The starting design is an antibody Fv that sits across a helix of its target, a tyrosine-type recombinase/integrase from Alphaproteobacteria (possibly a single domain). All structures and effects described here are computed, with predicted complexes scored at the interface and nothing measured.

Target: MARIPTPERLPVVLSTEEVALLLAHAPNLKYRAVLSIAYGCGLWVSEVAHLKVADIDSARMLIRVEQGKGRKDRYVMLAPDLLDLLRRWWKERRPQDWLFPGLHLIDF

Starting design: VH: QVQLLESGGKLVKPGGSLRLSCAASGFTSDNGKDIWIRQAPGKGLEWISYISRNSDSIIYADSLMGRFTISRDNAKNSLYLQMNSLRTEDTAVYYCARDSLYRGRDNNRLILLVHWGQGTLVTVSS VL: DIVMTQSPLSLPVTPGEPASISCRSSQSLFIIIGYYVLEWYLQKPGQSPQLLIYLASKRFSGVPDRFSGSGSGTDFTLKISRVEAEDAGVYYCMQLMDTPRTFGGGTKVEIK

Predicted complex (target, then binder):
Amino acid sequence: MARIPTPERLPVVLSTEEVALLLAHAPNLKYRAVLSIAYGCGLWVSEVAHLKVADIDSARMLIRVEQGKGRKDRYVMLAPDLLDLLRRWWKERRPQDWLFPGLHLIDF
Amino acid sequence: QVQLLESGGKLVKPGGSLRLSCAASGFTSDNGKDIWIRQAPGKGLEWISYISRNSDSIIYADSLMGRFTISRDNAKNSLYLQMNSLRTEDTAVYYCARDSLYRGRDNNRLILLVHWGQGTLVTVSS
Amino acid sequence: DIVMTQSPLSLPVTPGEPASISCRSSQSLFIIIGYYVLEWYLQKPGQSPQLLIYLASKRFSGVPDRFSGSGSGTDFTLKISRVEAEDAGVYYCMQLMDTPRTFGGGTKVEIK
């Protein structure tokens, strides 16, 4: 069973409805996209920070999460609406290698 | 018991400047935003600017073309909008508004834009 | 900026009959699975706007259940199942996907 990461420093009892409004009040599209992946795909924010553009597989609707140290990569579902959000982010920033360049984990 | 009250709206000539104030009474929301929204006569609502409680996040609508500055004074619990190089198109009622933390039907904690002032009219005319 | 387009611009309604207002956004308002960051406001004559619906479909406290919101992606609807006289005013949708926030052009609901 895939591990479902808990977002660091957020209340355990926060509903998805509360999360949605929190995301709407995020300071910019970058942080909104990062948090949408974290909550929507069950990833740690640190895992999201290490995503590359190449990890987004729109043909198979998957996101590759690199495990490191010779461990096998894991894959999570990429919902169509989340892909649309990421495409908006891509159009705004045009990232080449890291999906979220200049992302600082302290900002969360 | 939260109340927002705009002031400073008046008739100004094109090219002039005007400073609007919004006095807040009641509670401070650490997670809320203070917002200016305007409505030209007979027209719809236009979101124009917001500022975070710490003044560390400030956004303007592009239509302002850098002519307006939002600020706040937390000691006076006041929000300001400095308007420069005014044009006839800036004629509007200006509202201040503030997010508040609210509990929904499922006892969820939600940040919603519930509190609006009554508005202050700015007229820019020769 | 995200463009919000409302229709119709004017909606005369007989009391007791349903009303339906459309709002379309130039970009998806998806924020998380199951939720879109769209709000509906009512501005009654001579009053400041008041919040009706948040997250496209959730009624704010005190809003009668004759009001309902629906939609997804870029296409959203506000429905009033049986219009009452107090429902007259201008209805606005607003997106919270991007800054600046943007409103639709408004739909004036008039009681015939």

Numbering is sequential along each chain, and antibody residues are marked heavy or light. The target helix runs from Thr16 to His25. Heavy Leu110, heavy Leu112, light Tyr54 and light Leu55 gather around its Leu21, while light CDR1 covers its Ala20, Leu23 and Ala24. Light CDR3 reaches target Arg32 and Arg88. This design is the first parent.

## Variant 1

The mutations are light Tyr36→Arg, Leu55→Val and Met97→Leu. Tyr36 has no stable contact, Leu55 rests against target Glu17, Ala20 and Leu21, and the Met97 backbone hydrogen-bonds to target Arg32. Predicted affinity is far lower, and the complex cannot be placed reliably. Shortening light Leu55 may loosen the helix packing, but no mutation is isolated.

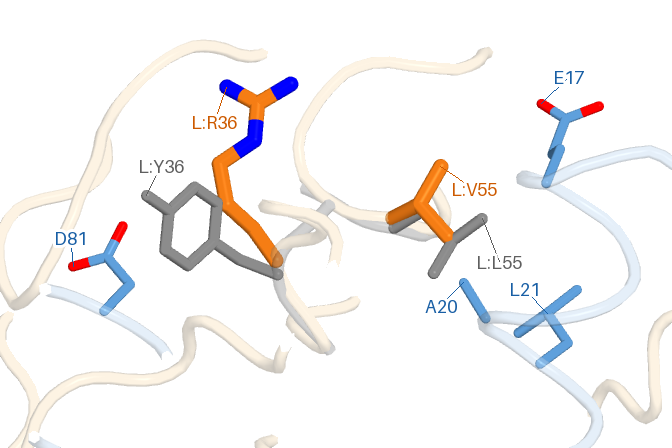
Light Leu55→Val and Tyr36→Arg, overlaid on the parent's pose near target Glu17, Ala20, Leu21 and Asp81, with old side chains gray, new ones orange and target residues blue. Dashes in these pictures mark polar contacts in a single prediction; the description keeps to bonds found in a majority of the models.

## Variant 2

Light Met97→Ile alone alters the residue whose backbone bonds to target Arg32. It ranks about level, so the parent stays. The bond survives, as expected of a main-chain contact.

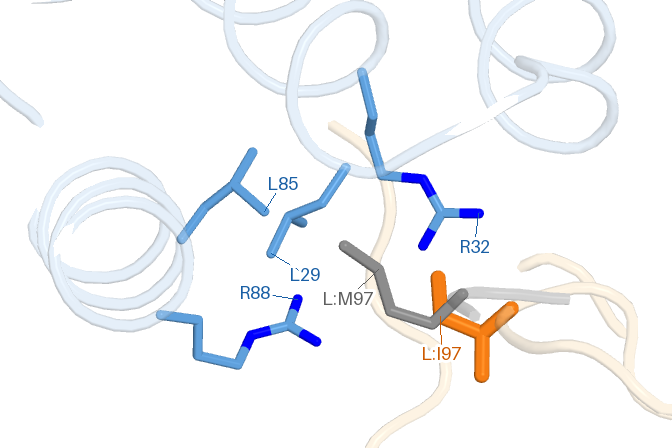
Light Met97→Ile beside target Leu29, Arg32, Leu85 and Arg88.

## Variant 3

Heavy Tyr50→Phe removes a hydroxyl from a CDR2 residue with no lasting target contact. The variant scores above the parent and replaces it. Heavy Phe50 packs against target Pro27, which heavy Lys33 and Ser57 now also engage, although light Ile32 loses some helix contact. A purely nonpolar ring probably settles more easily against proline.

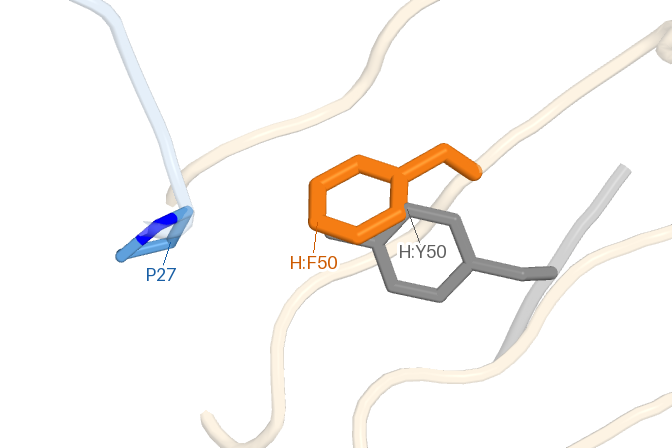
Heavy Tyr50→Phe with target Pro27.

## Variant 4

Heavy Leu110→Thr and Leu112→Tyr come with light Leu96→Glu. Both heavy leucines touch target Leu21, and Leu110 also meets Glu18. Light Leu96 lies against target Ala24 and His25, its backbone bonded to Arg32. The predicted effect is strongly negative, with no dependable pose. Adding polar groups to this hydrophobic patch is the likely problem.

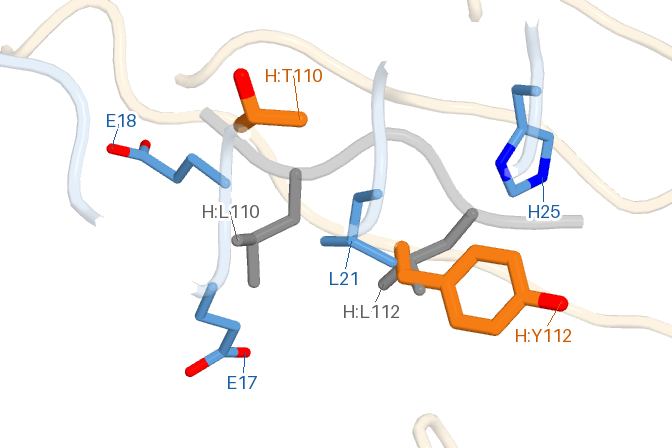
Heavy Leu110→Thr and Leu112→Tyr near target Glu17, Glu18, Leu21 and His25.

## Variant 5

Next come heavy Lys33→Asn, heavy Ser57→Thr and light Ile33→His. Lys33 contacts target His25 and Pro27, Ser57 contacts Pro27, and Ile33 touches Thr16, Val19 and Tyr39. This variant ranks higher and becomes the parent. Heavy Asn33 keeps a hydrogen bond to the target His25 backbone, heavy Thr57 packs on Pro27 and bonds to Asn28, and light His33 retains only Thr16. Heavy Asp30 also gains a salt bridge to target Arg3. The new polar contacts may explain the gain, but the credit cannot be divided.

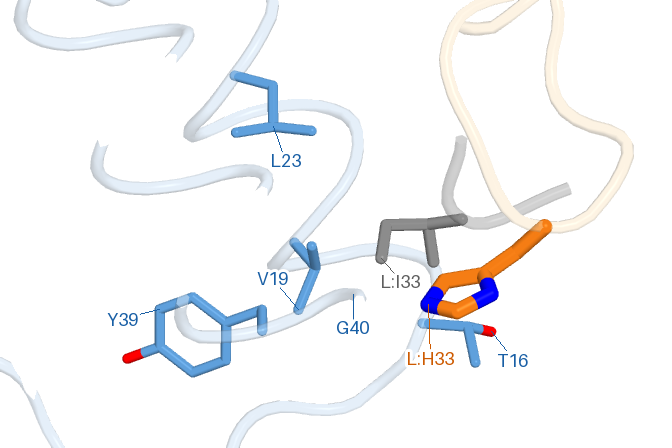
Light Ile33→His with target Thr16, Val19, Leu23, Tyr39 and Gly40.

## Variant 6

Light His33→Lys, Met97→Phe and Thr99→Tyr change, respectively, a contact with target Thr16, the backbone partner of target Arg32, and a residue with no regular contact. The result is inferior by the score. The first two contacts persist, and light Tyr99 bonds to the target Ala26 backbone. However, light CDR1 loses packing and heavy Arg53 nears the like-charged target Arg3, which may outweigh that bond.

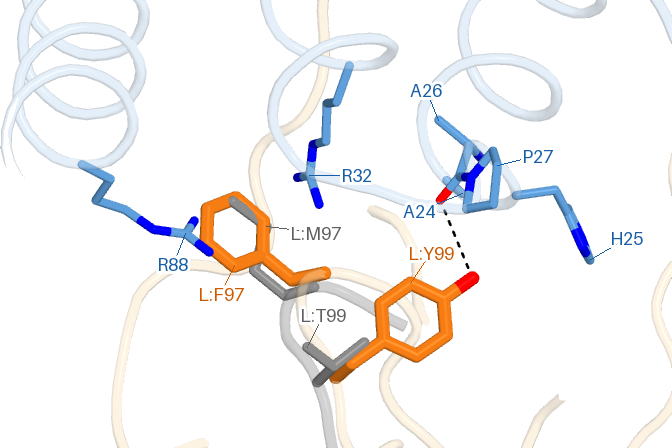
Light Met97→Phe and Thr99→Tyr near target Ala24 through Pro27, Arg32 and Arg88.

## Variant 7

Heavy Arg103→Asn joins light Glu39→Pro and Leu55→Gln. Arg103 has no consistent contact, Glu39 grazes target His25, and Leu55 covers target Glu17, Ala20 and Leu21. The variant ranks far lower and yields no trustworthy pose. Proline could distort the light-chain strand, and glutamine could spoil the helix packing.

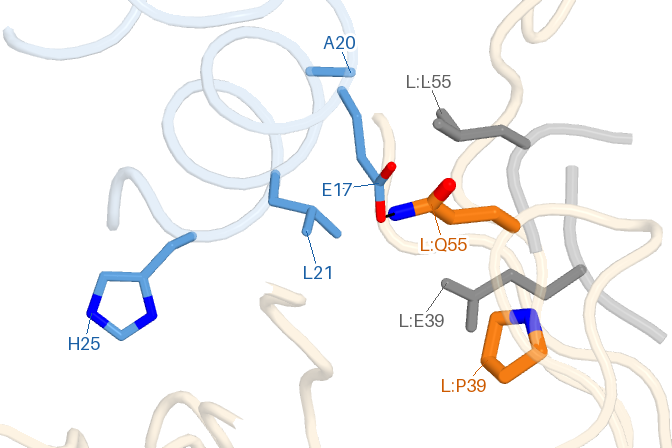
Light Leu55→Gln and Glu39→Pro with target Glu17, Ala20, Leu21 and His25.

## Variant 8

Heavy Gly26→Leu, heavy Ser52→Phe and light Val37→Ile all add bulk. Gly26 is free of the target, Ser52 brushes its Pro27, and Val37 sits on its Ala24. This scores far below the parent. Heavy Phe52 packs on target Pro27 and light Ile37 keeps Ala24, but the pose moves and heavy Asp30 loses target Arg3. Crowding is a plausible cause.

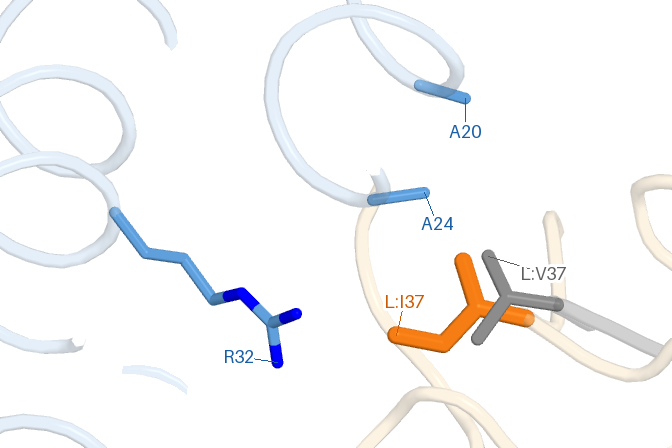
Light Val37→Ile beside target Ala20, Ala24 and Arg32.

## Variant 9

Heavy Leu110→Tyr replaces a side chain lying against target Glu17 and Leu21. Predicted affinity is much lower, and no convincing pose emerges. This mutation stands alone, and with the earlier threonine it suggests that the site needs leucine's shape and nonpolar character.

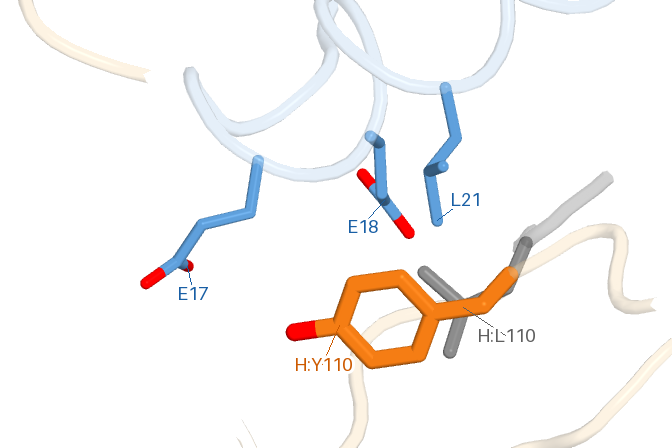
Heavy Leu110→Tyr with target Glu17, Glu18 and Leu21.

## Variant 10

Light Thr99→Trp puts a large ring at a position lacking steady contact. The predicted effect is negative. The tryptophan reaches target Pro27 and the Ala26 backbone, but heavy Asn33 and Arg109 lose their bonds to the backbone of target His25 and Arg3. In this parent, the ring seems to fit at the heavy chain's expense.

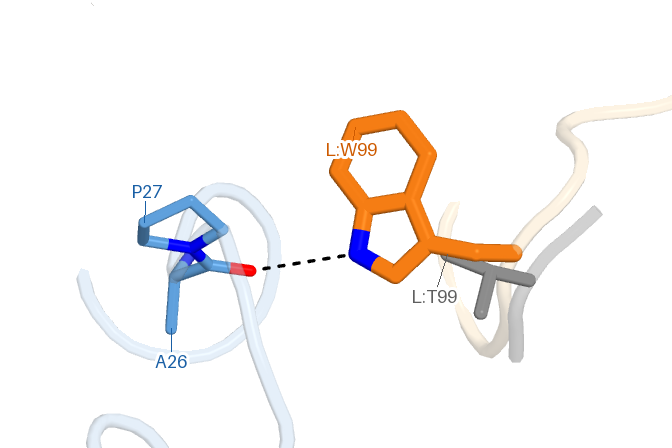
Light Thr99→Trp near target Ala26 and Pro27.

## Variant 11

Heavy Asn31→Asp and Ser52→Glu accompany light Ile32→Thr. The heavy residues only skim target Ile4 and Pro27, respectively, while Ile32 packs against target Val19, Ala20 and Leu23. The variant is far inferior by the score. The pose shifts, heavy Asp30 loses target Arg3, and light Thr32 gives up Val19. Heavy Glu52 presses on target Pro27, as phenylalanine did, hinting that position 52 has little spare room.

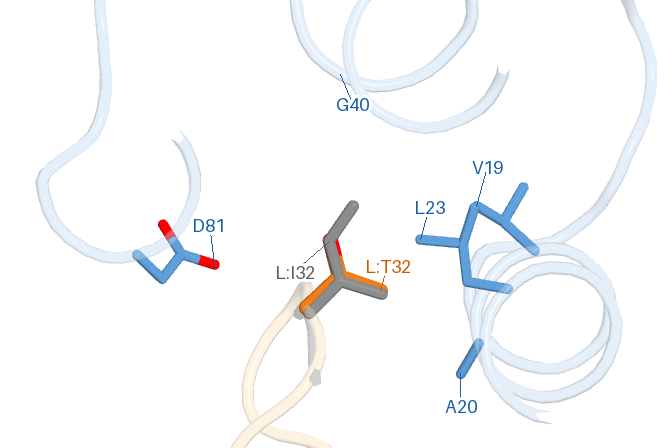
Light Ile32→Thr with target Val19, Ala20, Leu23, Gly40 and Asp81.

## Variant 12

Heavy Asp56→Phe changes a residue in marginal contact with target Tyr31. It ranks lower than the parent. The ring finds no stable partner, and although heavy Arg109 gains a salt bridge to target Glu18, both it and heavy Asp30 lose Arg3. Local contacts do not explain these distant changes.

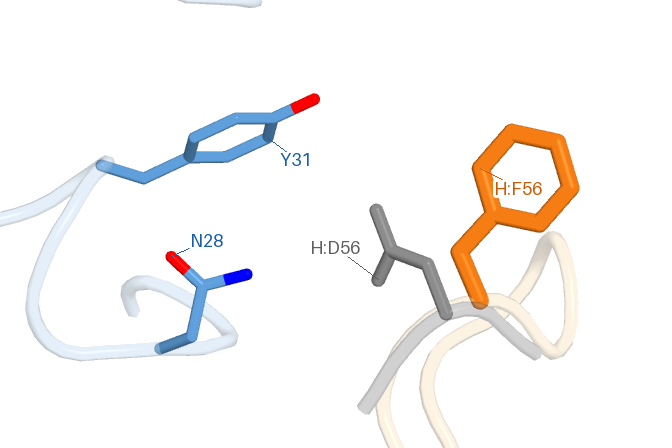
Heavy Asp56→Phe near target Asn28 and Tyr31.

## Variant 13

Heavy Arg53→Gln removes a positive charge close to target Arg9. Predicted affinity is essentially unchanged, and the parent is kept. Glutamine packs on target Ile4 and bonds to its backbone, perhaps offset by heavy Arg109 losing its bond to target Arg3.

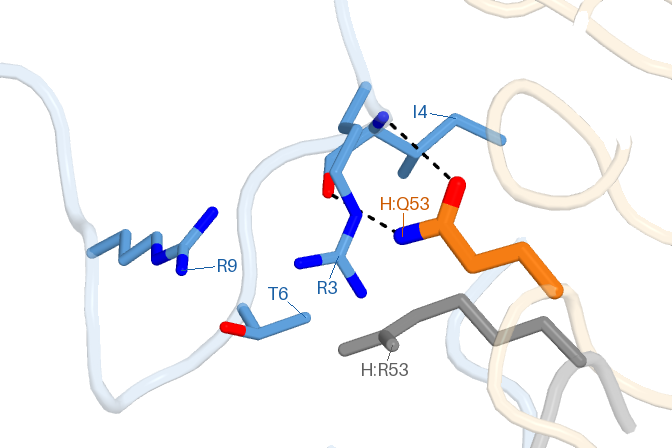
Heavy Arg53→Gln with target Arg3, Ile4, Thr6 and Arg9.

## Variant 14

The mutations are heavy Gly26→Pro, Phe50→Ile and Arg109→Ile. Gly26 makes no contact, Phe50 rests on target Pro27, and Arg109 hydrogen-bonds to target Arg3 and Glu18. The variant scores below the parent. Heavy Ile50 no longer holds target Pro27, heavy Ile109 scarcely meets Glu18, and heavy Asp30 and Asn108 lose polar contacts. These losses probably add up.

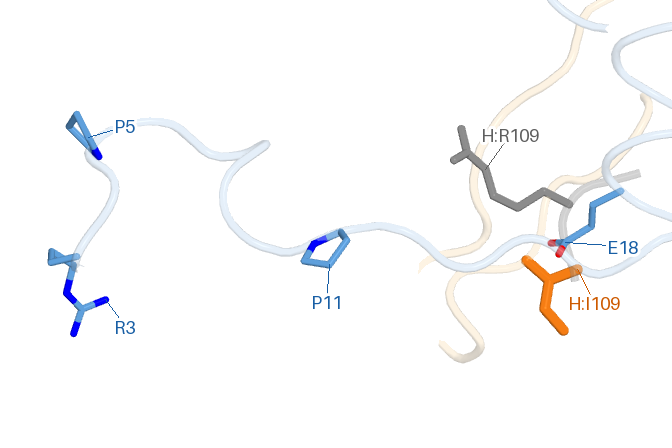
Heavy Arg109→Ile beside target Arg3, Pro5, Pro11 and Glu18.

## Variant 15

Light Ile32→Ser, Met97→Asp and Thr99→Trp are combined. Ile32 touches target Val19, Ala20 and Leu23, Met97 bonds to target Arg32 through its backbone, and Thr99 has no firm contact. Predicted affinity is higher, making this the new parent. Light Ser32 only grazes the target, but light Asp97 forms salt bridges with target Arg32 and Arg88. Light Trp99 bonds to the target Pro27 backbone and spreads over Pro27, Asn28, Leu29 and Arg32. Since tryptophan alone ranked lower, its companions presumably make the difference, perhaps by pairing charges and reseating the loop.

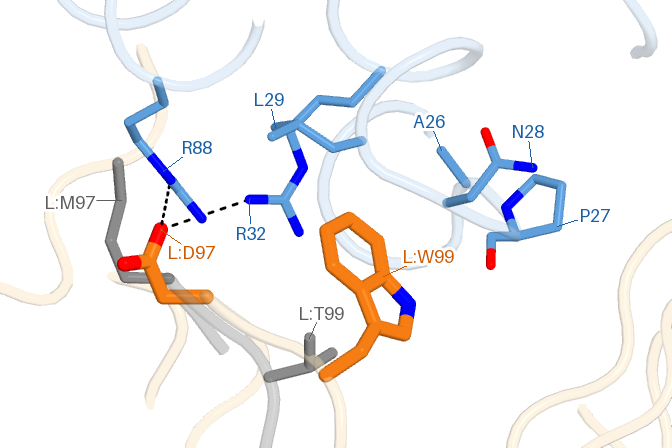
Light Thr99→Trp and Met97→Asp with target Ala26 through Leu29, Arg32 and Arg88.

## Variant 16

Heavy Asn108→Gln and Arg109→Val come with light Trp99→Leu. Asn108 contacts target Glu17 and Glu18, Arg109 contacts Pro11 and Glu18, and Trp99 covers Pro27 through Leu29 and Arg32. The predicted effect is negative. The heavy residues keep their hydrogen bonds but lose packing, and light Leu99 hardly reaches target Pro27. Reduced packing is the likely cost, though no single mutation can be blamed.

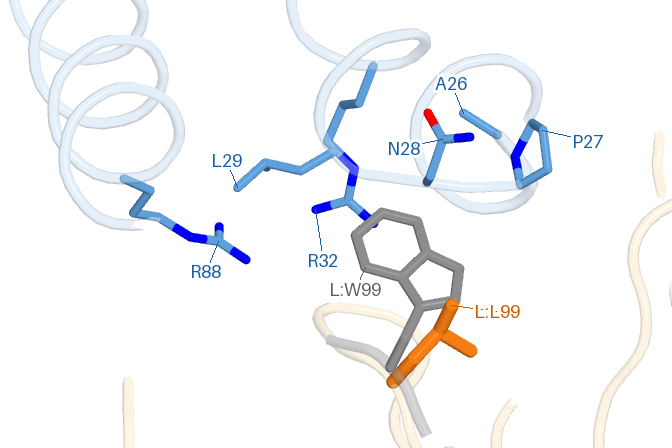
Light Trp99→Leu with target Ala26 through Leu29, Arg32 and Arg88.

## What the target wants

Variant 15 is the best overall, ranking far above the start with a confidently predicted interface. It carries heavy Lys33→Asn, Tyr50→Phe and Ser57→Thr, and light Ile32→Ser, Ile33→His, Met97→Asp and Thr99→Trp.

Final design: VH: QVQLLESGGKLVKPGGSLRLSCAASGFTSDNGNDIWIRQAPGKGLEWISFISRNSDTIIYADSLMGRFTISRDNAKNSLYLQMNSLRTEDTAVYYCARDSLYRGRDNNRLILLVHWGQGTLVTVSS VL: DIVMTQSPLSLPVTPGEPASISCRSSQSLFISHGYYVLEWYLQKPGQSPQLLIYLASKRFSGVPDRFSGSGSGTDFTLKISRVEAEDAGVYYCMQLDDWPRTFGGGTKVEIK

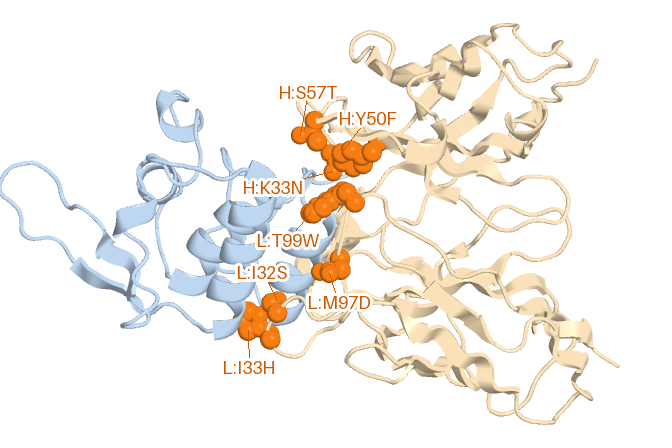
The final complex, with the target pale blue, the binder pale orange and side chains that differ from the start as orange spheres.

The predictions favor nonpolar packing on the target helix around Ala20, Leu21 and Ala24, supplied by leucines at heavy 110 and 112 and light 55 and 96. Of these, only heavy Leu110 is tested alone. At the target's His25 to Asn28 stretch, they favor phenylalanine at heavy 50, with compact hydrogen-bonding residues at heavy 33 and 57. Target arginines are met by aspartates: light 97 and 98 near Arg32 and Arg88, and heavy 30 near Arg3 and Arg9. Tryptophan at light 99 is favored only in the company of light Asp97 and Ser32.

The predictions argue against polar or bulky replacements in the leucine patch, phenylalanine at heavy 56 and, less certainly, larger residues at heavy 52. A new local contact is best avoided when it costs established ones elsewhere.